The binder covers a surface of large ribosomal subunit protein bL25, from Bacillales, that is made of strands and neighbouring loops. Exposed phenylalanine and leucine side chains lie there among charged and polar groups, close to a glycine-rich loop.

Target sequence: MNRINLEAHPRLNMTKGERNSIRRRGDVPGVVYGKTREPQAIYITEESFKQLRGNGRTLVELTLDGDRISAMVHEVTRDIMNKKPLHIDLHAVNLAEPIHVEIPIFLDGLEAVEKKTNGIIQQQTREVLVKCLPTDVPQFILHNIAALSIGGSVTCGDLTMPSGVTMLSPTDEVVCSVIAAKNAPADTEIEPKEPELVHDTEGKGKNAADKVAR

Starting sequence of the 94-residue minibinder: DKFDLIKEIIKLLKDAFKSIIDYAKKNPDKIELTISFLNILYNAVNDLFYFLMYDFDDGVKDDDDYRKRQRYLATLVKLILEIEKFAEEIEKKQ

Predicted complex (target, then binder):
Amino acid sequence: MNRINLEAHPRLNMTKGERNSIRRRGDVPGVVYGKTREPQAIYITEESFKQLRGNGRTLVELTLDGDRISAMVHEVTRDIMNKKPLHIDLHAVNLAEPIHVEIPIFLDGLEAVEKKTNGIIQQQTREVLVKCLPTDVPQFILHNIAALSIGGSVTCGDLTMPSGVTMLSPTDEVVCSVIAAKNAPADTEIEPKEPELVHDTEGKGKNAADKVAR
Amino acid sequence: DKFDLIKEIIKLLKDAFKSIIDYAKKNPDKIELTISFLNILYNAVNDLFYFLMYDFDDGVKDDDDYRKRQRYLATLVKLILEIEKFAEEIEKKQ
Repeated sequence: MNRINLEAHPRLNMTKGERNSIRRRGDVPGVVYGKTREPQAIYITEESFKQLRGNGRTLVELTLDGDRISAMVHEVTRDIMNKKPLHIDLHAVNLAEPIHVEIPIFLDGLEAVEKKTNGIIQQQTREVLVKCLPTDVPQFILHNIAALSIGGSVTCGDLTMPSGVTMLSPTDEVVCSVIAAKNAPADTEIEPKEPELVHDTEGKGKNAADKVAR
Repeated sequence: DKFDLIKEIIKLLKDAFKSIIDYAKKNPDKIELTISFLNILYNAVNDLFYFLMYDFDDGVKDDDDYRKRQRYLATLVKLILEIEKFAEEIEKKQ
């Protein structure tokens, strides 16, 4: 699944028309760079680029002038209107050296828990920092939350890491919690007054349900 | 509404998975064809996941939109994993 092979060719930077010709063919101009590699202008063939999905966290193998280069996709710039790729940035990596990467966390059962508890799930941590080889980078972490009830929470220590992946985030860092839907601050009109009205720091904005999930 | 269309597409993808499972039960000797359909479905589900994850900027305007996107992303992740599991089971019979 993370074995996407991109066919790359060096770009000739002698004419600006060449870049436009590359895009008109459907090929994608780009650059490959790394700690031990000078930035090199390339283009990726349309046929090989079709294998690439999304704009990040994808390990690819580049074939460039008969050489094979392992790289992570850093960014794919796309046309706003037609979504055609305009440019690809690739970061060369060493497959034998572990990397630190943030992996998105998805929660299975959000709607069911909110209905069961009449509560709101707040997700305070959206990504977990992990250490793994580039070949072991997971696309996501899925955690089932069906057992959560009001006042319950999930921490990073509760997450299950795939094989070869070491979690670096603190184990006690909260991933999500369930709060009552009535915790919204809007149910207070003049509110129970802040007891310390004389302090200059009356910065008690209504706690808008602590929507830290993103 | 763009989220309504996404919801409908997810339902169709789930229904297609159920249809492939039913086909496999009725035609246990058609392993290659079943795997071909699973691959087509798998690619479609992944394409929607990556579109929703990275390319659906116009549809996420506020915190409510963000929460909807996260719910649909989790649903797609679960479907991806279910398809992978079923495909592994079918491939063992080959």

Every structure and every effect on binding described here is predicted by computation, not measured.

The starting binder meets the target with its second and third helices. Its Phe49, Met53, Leu73, Val77, Ile80 and Leu81 cover a hydrophobic patch formed by target Phe106, Phe140 and Leu142. Binder Asp47 and Lys78 form salt bridges with target Arg53 and Asp108, respectively, and binder Tyr50 hydrogen-bonds to target Gln139. Each candidate is made from, and compared with, the best design so far, called the incumbent.

The first candidate carries Asn43Ser, at a second-helix position where the asparagine only grazes target Arg53. Predicted binding is essentially unchanged, and the starting design stays. The serine makes a hydrogen bond to that arginine, but an exposed bond of this kind may be worth little more than the bonds to water it displaces.

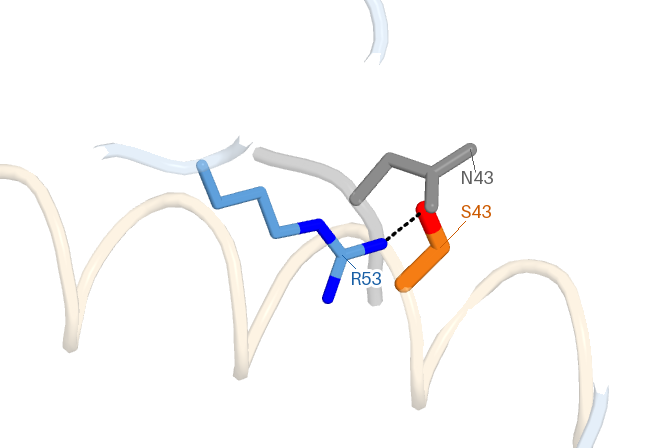
Asn43Ser is shown beside target Arg53, with the old side chain in gray, the new one in orange and the target in blue. The close-ups each come from a single predicted structure, whose polar contacts are dashed; a bond that most other predictions lack is treated as absent in the text.

Asn39Glu replaces a second-helix residue that has no lasting contact with the target. The replacement is predicted to strengthen binding, and this candidate becomes the incumbent. The glutamate finds no regular partner either, but the binder shifts and its Tyr54 comes to rest against target Asn55. The benefit may therefore be indirect, since contacts at position 39 do not explain it.

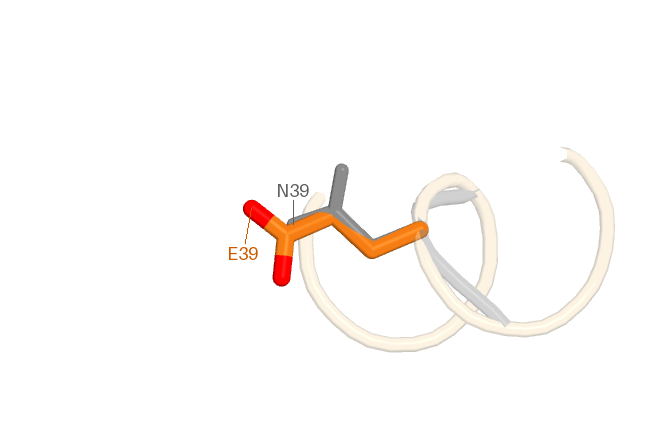
Asn39Glu is shown with the old binder laid onto the new pose and no target residue close enough to draw.

Met53Arg and Tyr66Lys come together in one candidate. The binder's methionine lies against target Phe106, while its tyrosine, in the third helix, touches and hydrogen-bonds to target Arg126. The pair is predicted to stabilize the complex, and both replacements are carried forward. In a shifted pose, binder Arg53 rests on target Pro104, binder Lys66 has no persistent partner, and binder Tyr54 leaves target Asn55. Arginine may suit the edge of the patch, where its long stem can cover proline while its charge stays in water, but neither replacement can be credited alone.

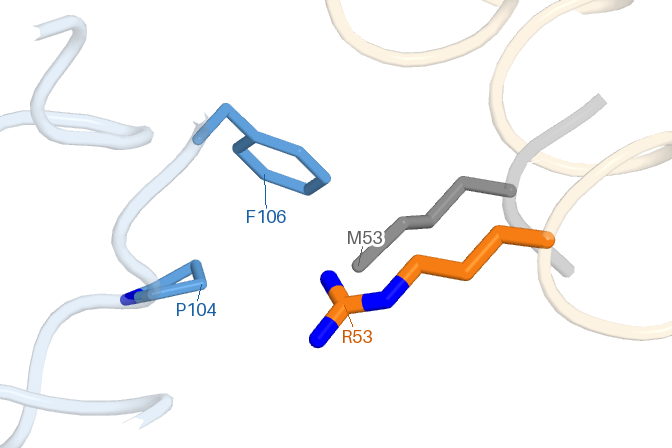
Binder Met53Arg is shown with target Pro104 and Phe106.

In Asp58Pro, the residue replaced is an aspartate late in the second helix that does not engage the target. Binding is predicted to stay about the same, so the incumbent stands. Proline also remains clear of the target, and its tendency to break helices probably matters little so near a helix end.

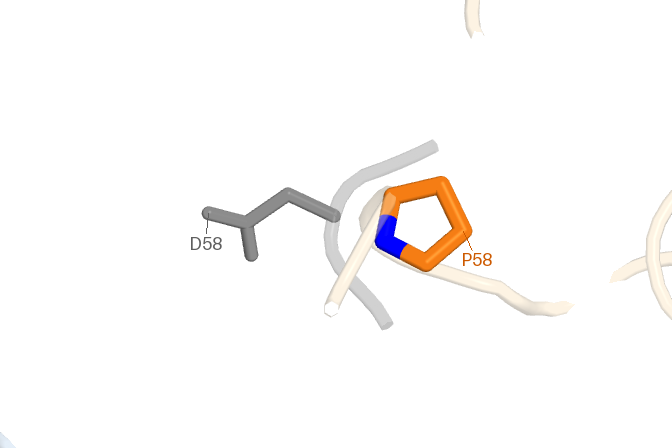
Asp58Pro is shown with no target residue near enough to draw.

Leu38Asn puts a polar amide in place of a second-helix leucine that brushes target Met1. The modelled complex is about as stable as before, and the replacement is not kept. The asparagine loses that light touch, while binder Arg71 moves its salt bridge from target Glu111 to Glu114. Giving up a marginal contact and trading one acidic partner for another plausibly costs little.

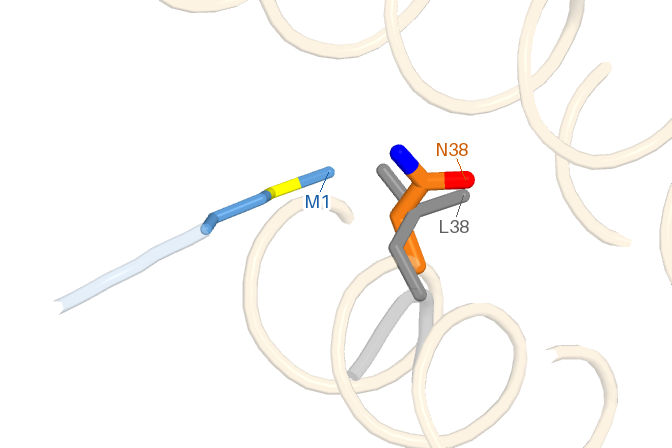
Leu38Asn is shown with target Met1.

Phe49Leu alters a second-helix residue whose ring lies against target Phe106. It is predicted to weaken binding greatly, and phenylalanine stays. Leucine keeps no regular contact with the target, which suggests that a hydrophobic side chain needs the reach or flat face of the ring to work here.

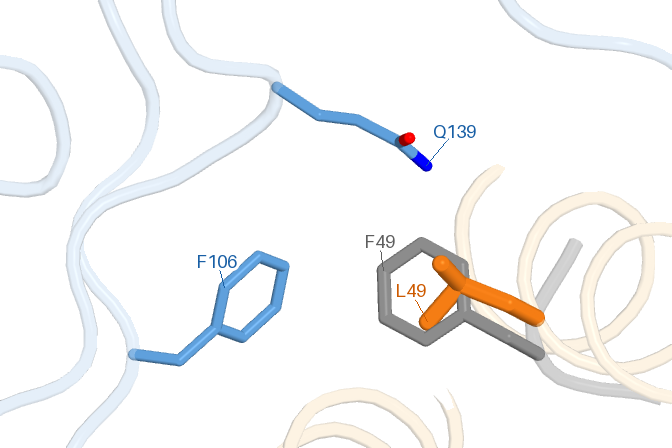
Phe49Leu is shown with target Phe106 and Gln139.

Phe49Val exchanges the same ring, the partner of target Phe106, for a small branched side chain. A large destabilization of the complex is predicted, leaving the incumbent in place. Valine only skims target Asn55, and the binder shifts, losing the hydrogen bond from its Tyr50 to target Gln139 and the salt bridge from its Arg71 to target Glu111. The ring may thus help to position the binder for contacts elsewhere.

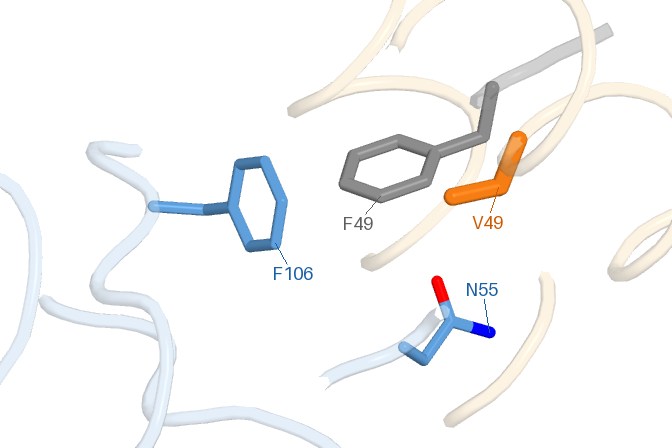
Phe49Val is shown with target Asn55 and Phe106.

Glu39Leu returns to binder position 39, where the glutamate, in the present incumbent, leans on target Met1. No appreciable change in binding is predicted, and glutamate is retained. Leucine touches the same methionine, so this contact appears not to depend on a negative charge.

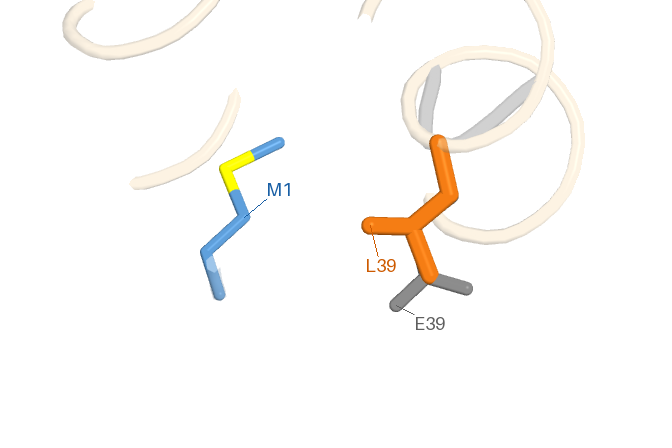
Glu39Leu is shown near target Met1, with the old binder laid onto the new pose.

Ile80Trp enlarges a third-helix residue that sits against target Phe140. This candidate is predicted to destabilize the complex severely and is set aside. Tryptophan still reaches Phe140, but the surrounding contacts rearrange. Binder Tyr42 leaves target Met1, binder Asn46 loses its hydrogen bond to target Gln139, and binder Arg71 switches from target Glu111 to Glu114. A new salt bridge from binder Asp57 to target Lys83 and a contact from binder Arg67 to target Ile120 do not compensate. The indole is probably too bulky for a close fit.

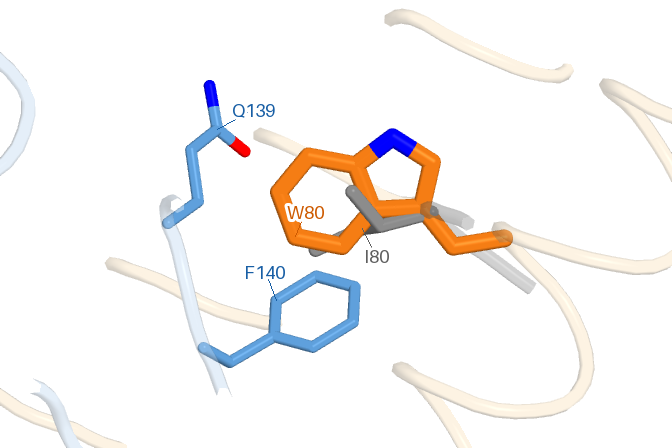
Ile80Trp is shown with target Gln139 and Phe140.

The next candidate combines Asn46Arg in the second helix with Glu84Ala in the third. The asparagine touches target Arg53 and hydrogen-bonds to target Gln139, which the glutamate only just reaches. Together the replacements are predicted to weaken binding sharply, and neither is kept. The binder cannot be placed reliably on the target, so its new contacts are unknown. A lost hydrogen bond and repulsion from target Arg53 are plausible causes, although a contribution from Glu84Ala cannot be excluded.

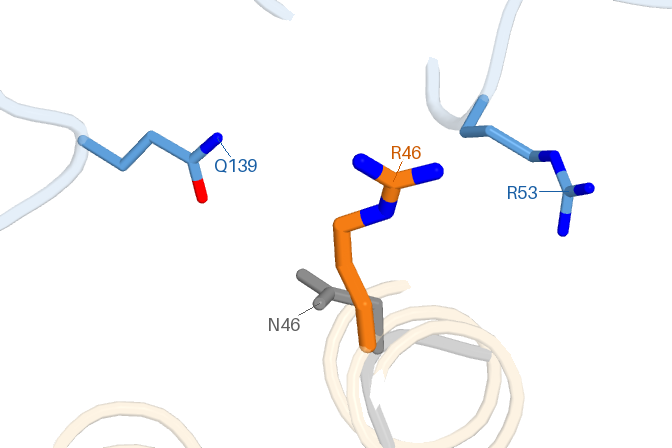
Asn46Arg is shown with target Arg53 and Gln139.

Phe49Ile places isoleucine where the binder's ring meets target Phe106. Predicted binding is much weaker, and the incumbent holds. Isoleucine makes no sustained contact, the pose moves, and binder Tyr50 loses its hydrogen bond to target Gln139. Leucine, valine and isoleucine all lose the contact with Phe106, which points to a need for the size and shape of an aromatic ring.

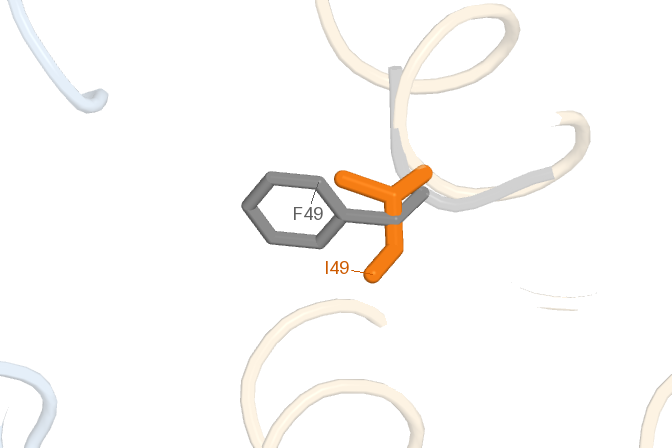
Phe49Ile is shown with the old binder laid onto the new pose and no target residue within drawing range.

Tyr50Leu replaces the neighbouring second-helix tyrosine, which lies along target Arg53 and hydrogen-bonds to target Gln139. It is predicted to weaken binding, though less than the replacements of Phe49, and is not adopted. Leucine still touches the target arginine but cannot make the hydrogen bond, and binder Asn46 loses its own contact with that arginine. Tyrosine probably suits this spot because it offers both a broad surface and a polar tip.

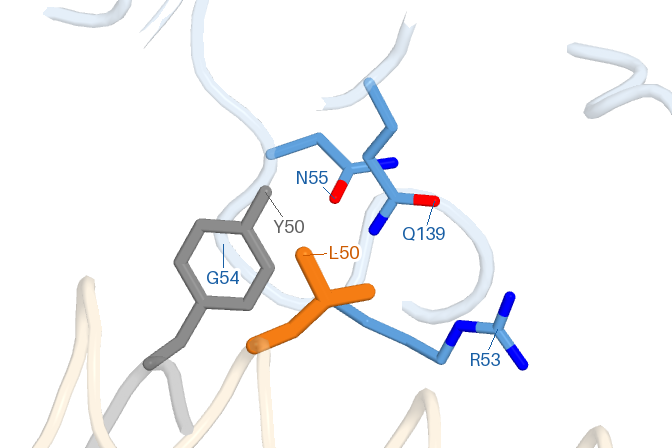
Tyr50Leu is shown with target Arg53, Gly54, Asn55 and Gln139.

Arg71Gln changes a third-helix residue that rests on target Glu111 and forms a salt bridge with it. The predicted stability of the complex holds level, and arginine stays. Glutamine contacts target Leu110 and Glu111, binder Asp57 gains a salt bridge to target Lys83, and binder Lys78 settles against target Asp108. Either the original salt bridge contributes little or these gains offset its loss.

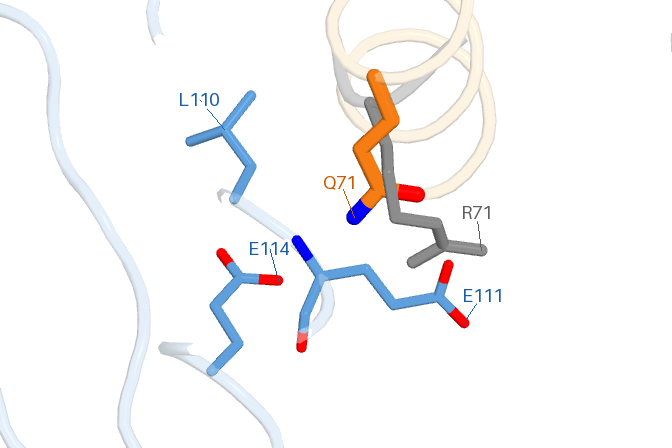
Arg71Gln is shown with target Leu110, Glu111 and Glu114.

Val77Ala shortens a third-helix residue that touches target Phe106, Phe140 and Leu142. The replacement is predicted to strengthen binding, making this candidate the incumbent. Alanine itself touches only Phe140, but the second helix gains contacts: binder Phe49 with target Phe140, binder Tyr50 with target Gln139, and binder Tyr54 with target Asn55. The smaller side chain likely lets these aromatic residues sit closer to the target.

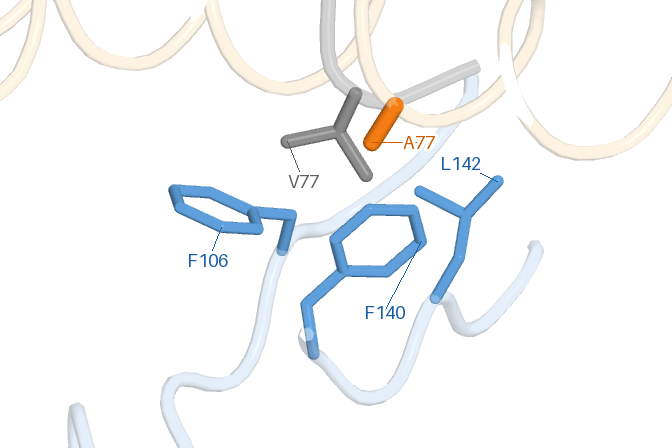
Val77Ala is shown with target Phe106, Phe140 and Leu142.

Leu5Glu and Gln70His are made together. The leucine, in the first helix, has no regular target contact, and the glutamine, in the third, lightly touches target Phe106 and Arg126. The pair is predicted to leave binding much as it is, and is not carried forward. Binder Glu5 stays off the target, while in a shifted pose His70 lies against target Phe106 and hydrogen-bonds to the backbone of target Leu107. The contacts do not explain the lack of gain, and the two replacements could have opposing effects.

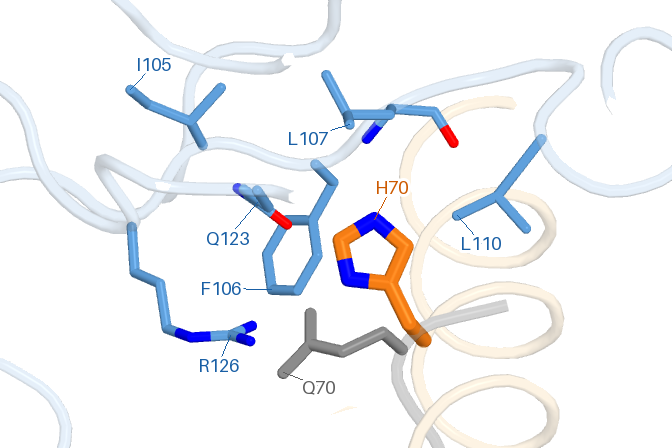
Gln70His is shown with target Ile105, Phe106, Leu107, Leu110, Gln123 and Arg126.

Tyr54Phe removes the hydroxyl from a second-helix ring that covers target Gly54, Asn55 and Gly56. The computed effect on binding is negligible, so tyrosine remains. Phenylalanine covers the same stretch, suggesting that the ring, more than the hydroxyl, is what suits the accessible backbone of this loop.

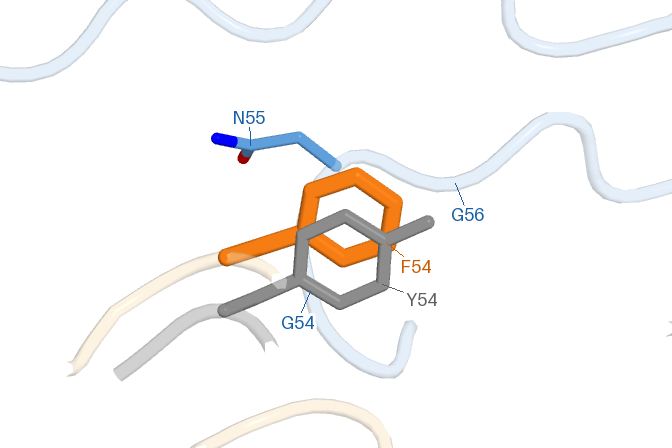
Binder Tyr54Phe is shown with target Gly54, Asn55 and Gly56.

Ile80Phe puts a phenyl ring in place of the binder isoleucine that contacts target Phe140. It is predicted to destabilize the complex strongly, and isoleucine is retained. The new ring still touches Phe140, so the contacts alone do not account for the loss. Taken with the tryptophan result, it suggests that the space fits a compact branched side chain better than an aromatic one.

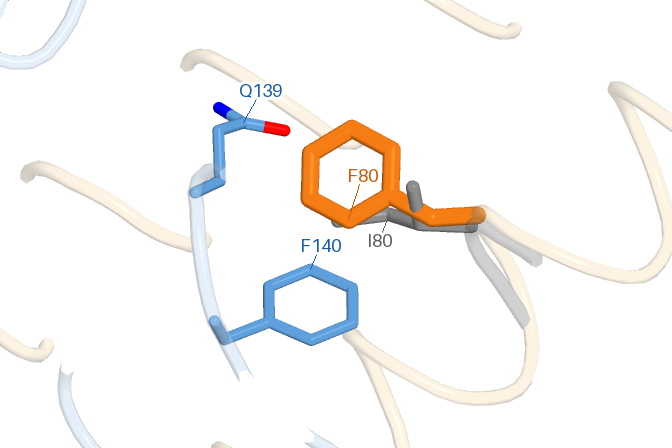
Ile80Phe is shown with target Gln139 and Phe140.

Asp4Glu and Asp63Glu lengthen acidic residues in the first and third helices, neither of which has a consistent target partner. Predicted binding is about equal to that of the incumbent, which stays. Binder Glu4 remains free of the target, Glu63 grazes target Ile190, and binder Gln70 comes to lie on target Phe106. Replacements that conserve charge away from the main interface would be expected to matter little.

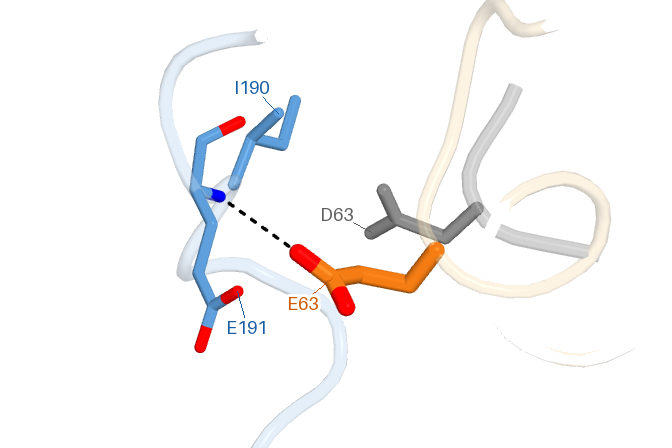
Asp63Glu is shown with target Ile190 and Glu191.

The best design overall is the incumbent carrying Asn39Glu, Met53Arg, Tyr66Lys and Val77Ala. It is predicted to bind much more strongly than the starting design, and its interface is modelled with confidence.

Final sequence: DKFDLIKEIIKLLKDAFKSIIDYAKKNPDKIELTISFLEILYNAVNDLFYFLRYDFDDGVKDDDDKRKRQRYLATLAKLILEIEKFAEEIEKKQ

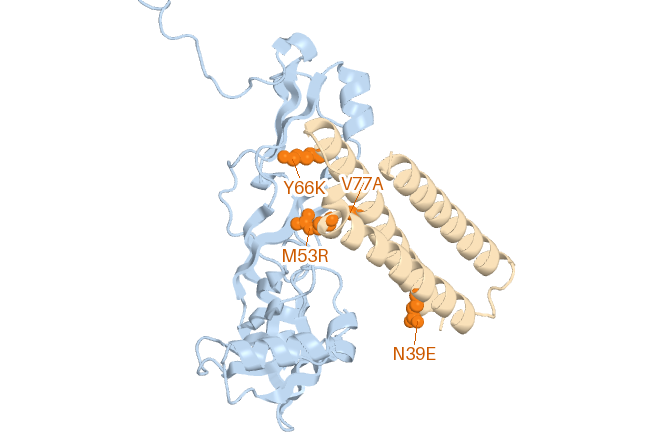
The whole final complex is shown with the target in pale blue, the binder in pale orange and the side chains that differ from the start as orange spheres.

Against this target, the predictions favor a closely fitted hydrophobic face over Phe106, Phe140 and Leu142. On the binder, that means an aromatic ring at position 49, a small residue such as alanine at 77 and a compact branched one such as isoleucine at 80, with Leu73 and Leu81 completing the cover. Beside this face, the predictions favor tyrosine at binder position 50, where it can both lie on target Arg53 and hydrogen-bond to target Gln139. Either tyrosine or phenylalanine serves at binder position 54, over the glycine-rich loop.

In the modelled polar rim, binder Asn43, Asn46 and Asp47 surround target Arg53, Asn46 also bonds to target Gln139, and binder Lys78 pairs with target Asp108, although Asp47 and Lys78 are never varied. Binder Arg53 and Lys66 are favored as a pair, and glutamate and leucine do about equally well at position 39. The predictions argue against aliphatic residues at 49, aromatic residues at 80, leucine at 50, and arginine at 46 combined with alanine at 84. Extra hydrogen bonds at the edge of the interface bring no clear predicted gain.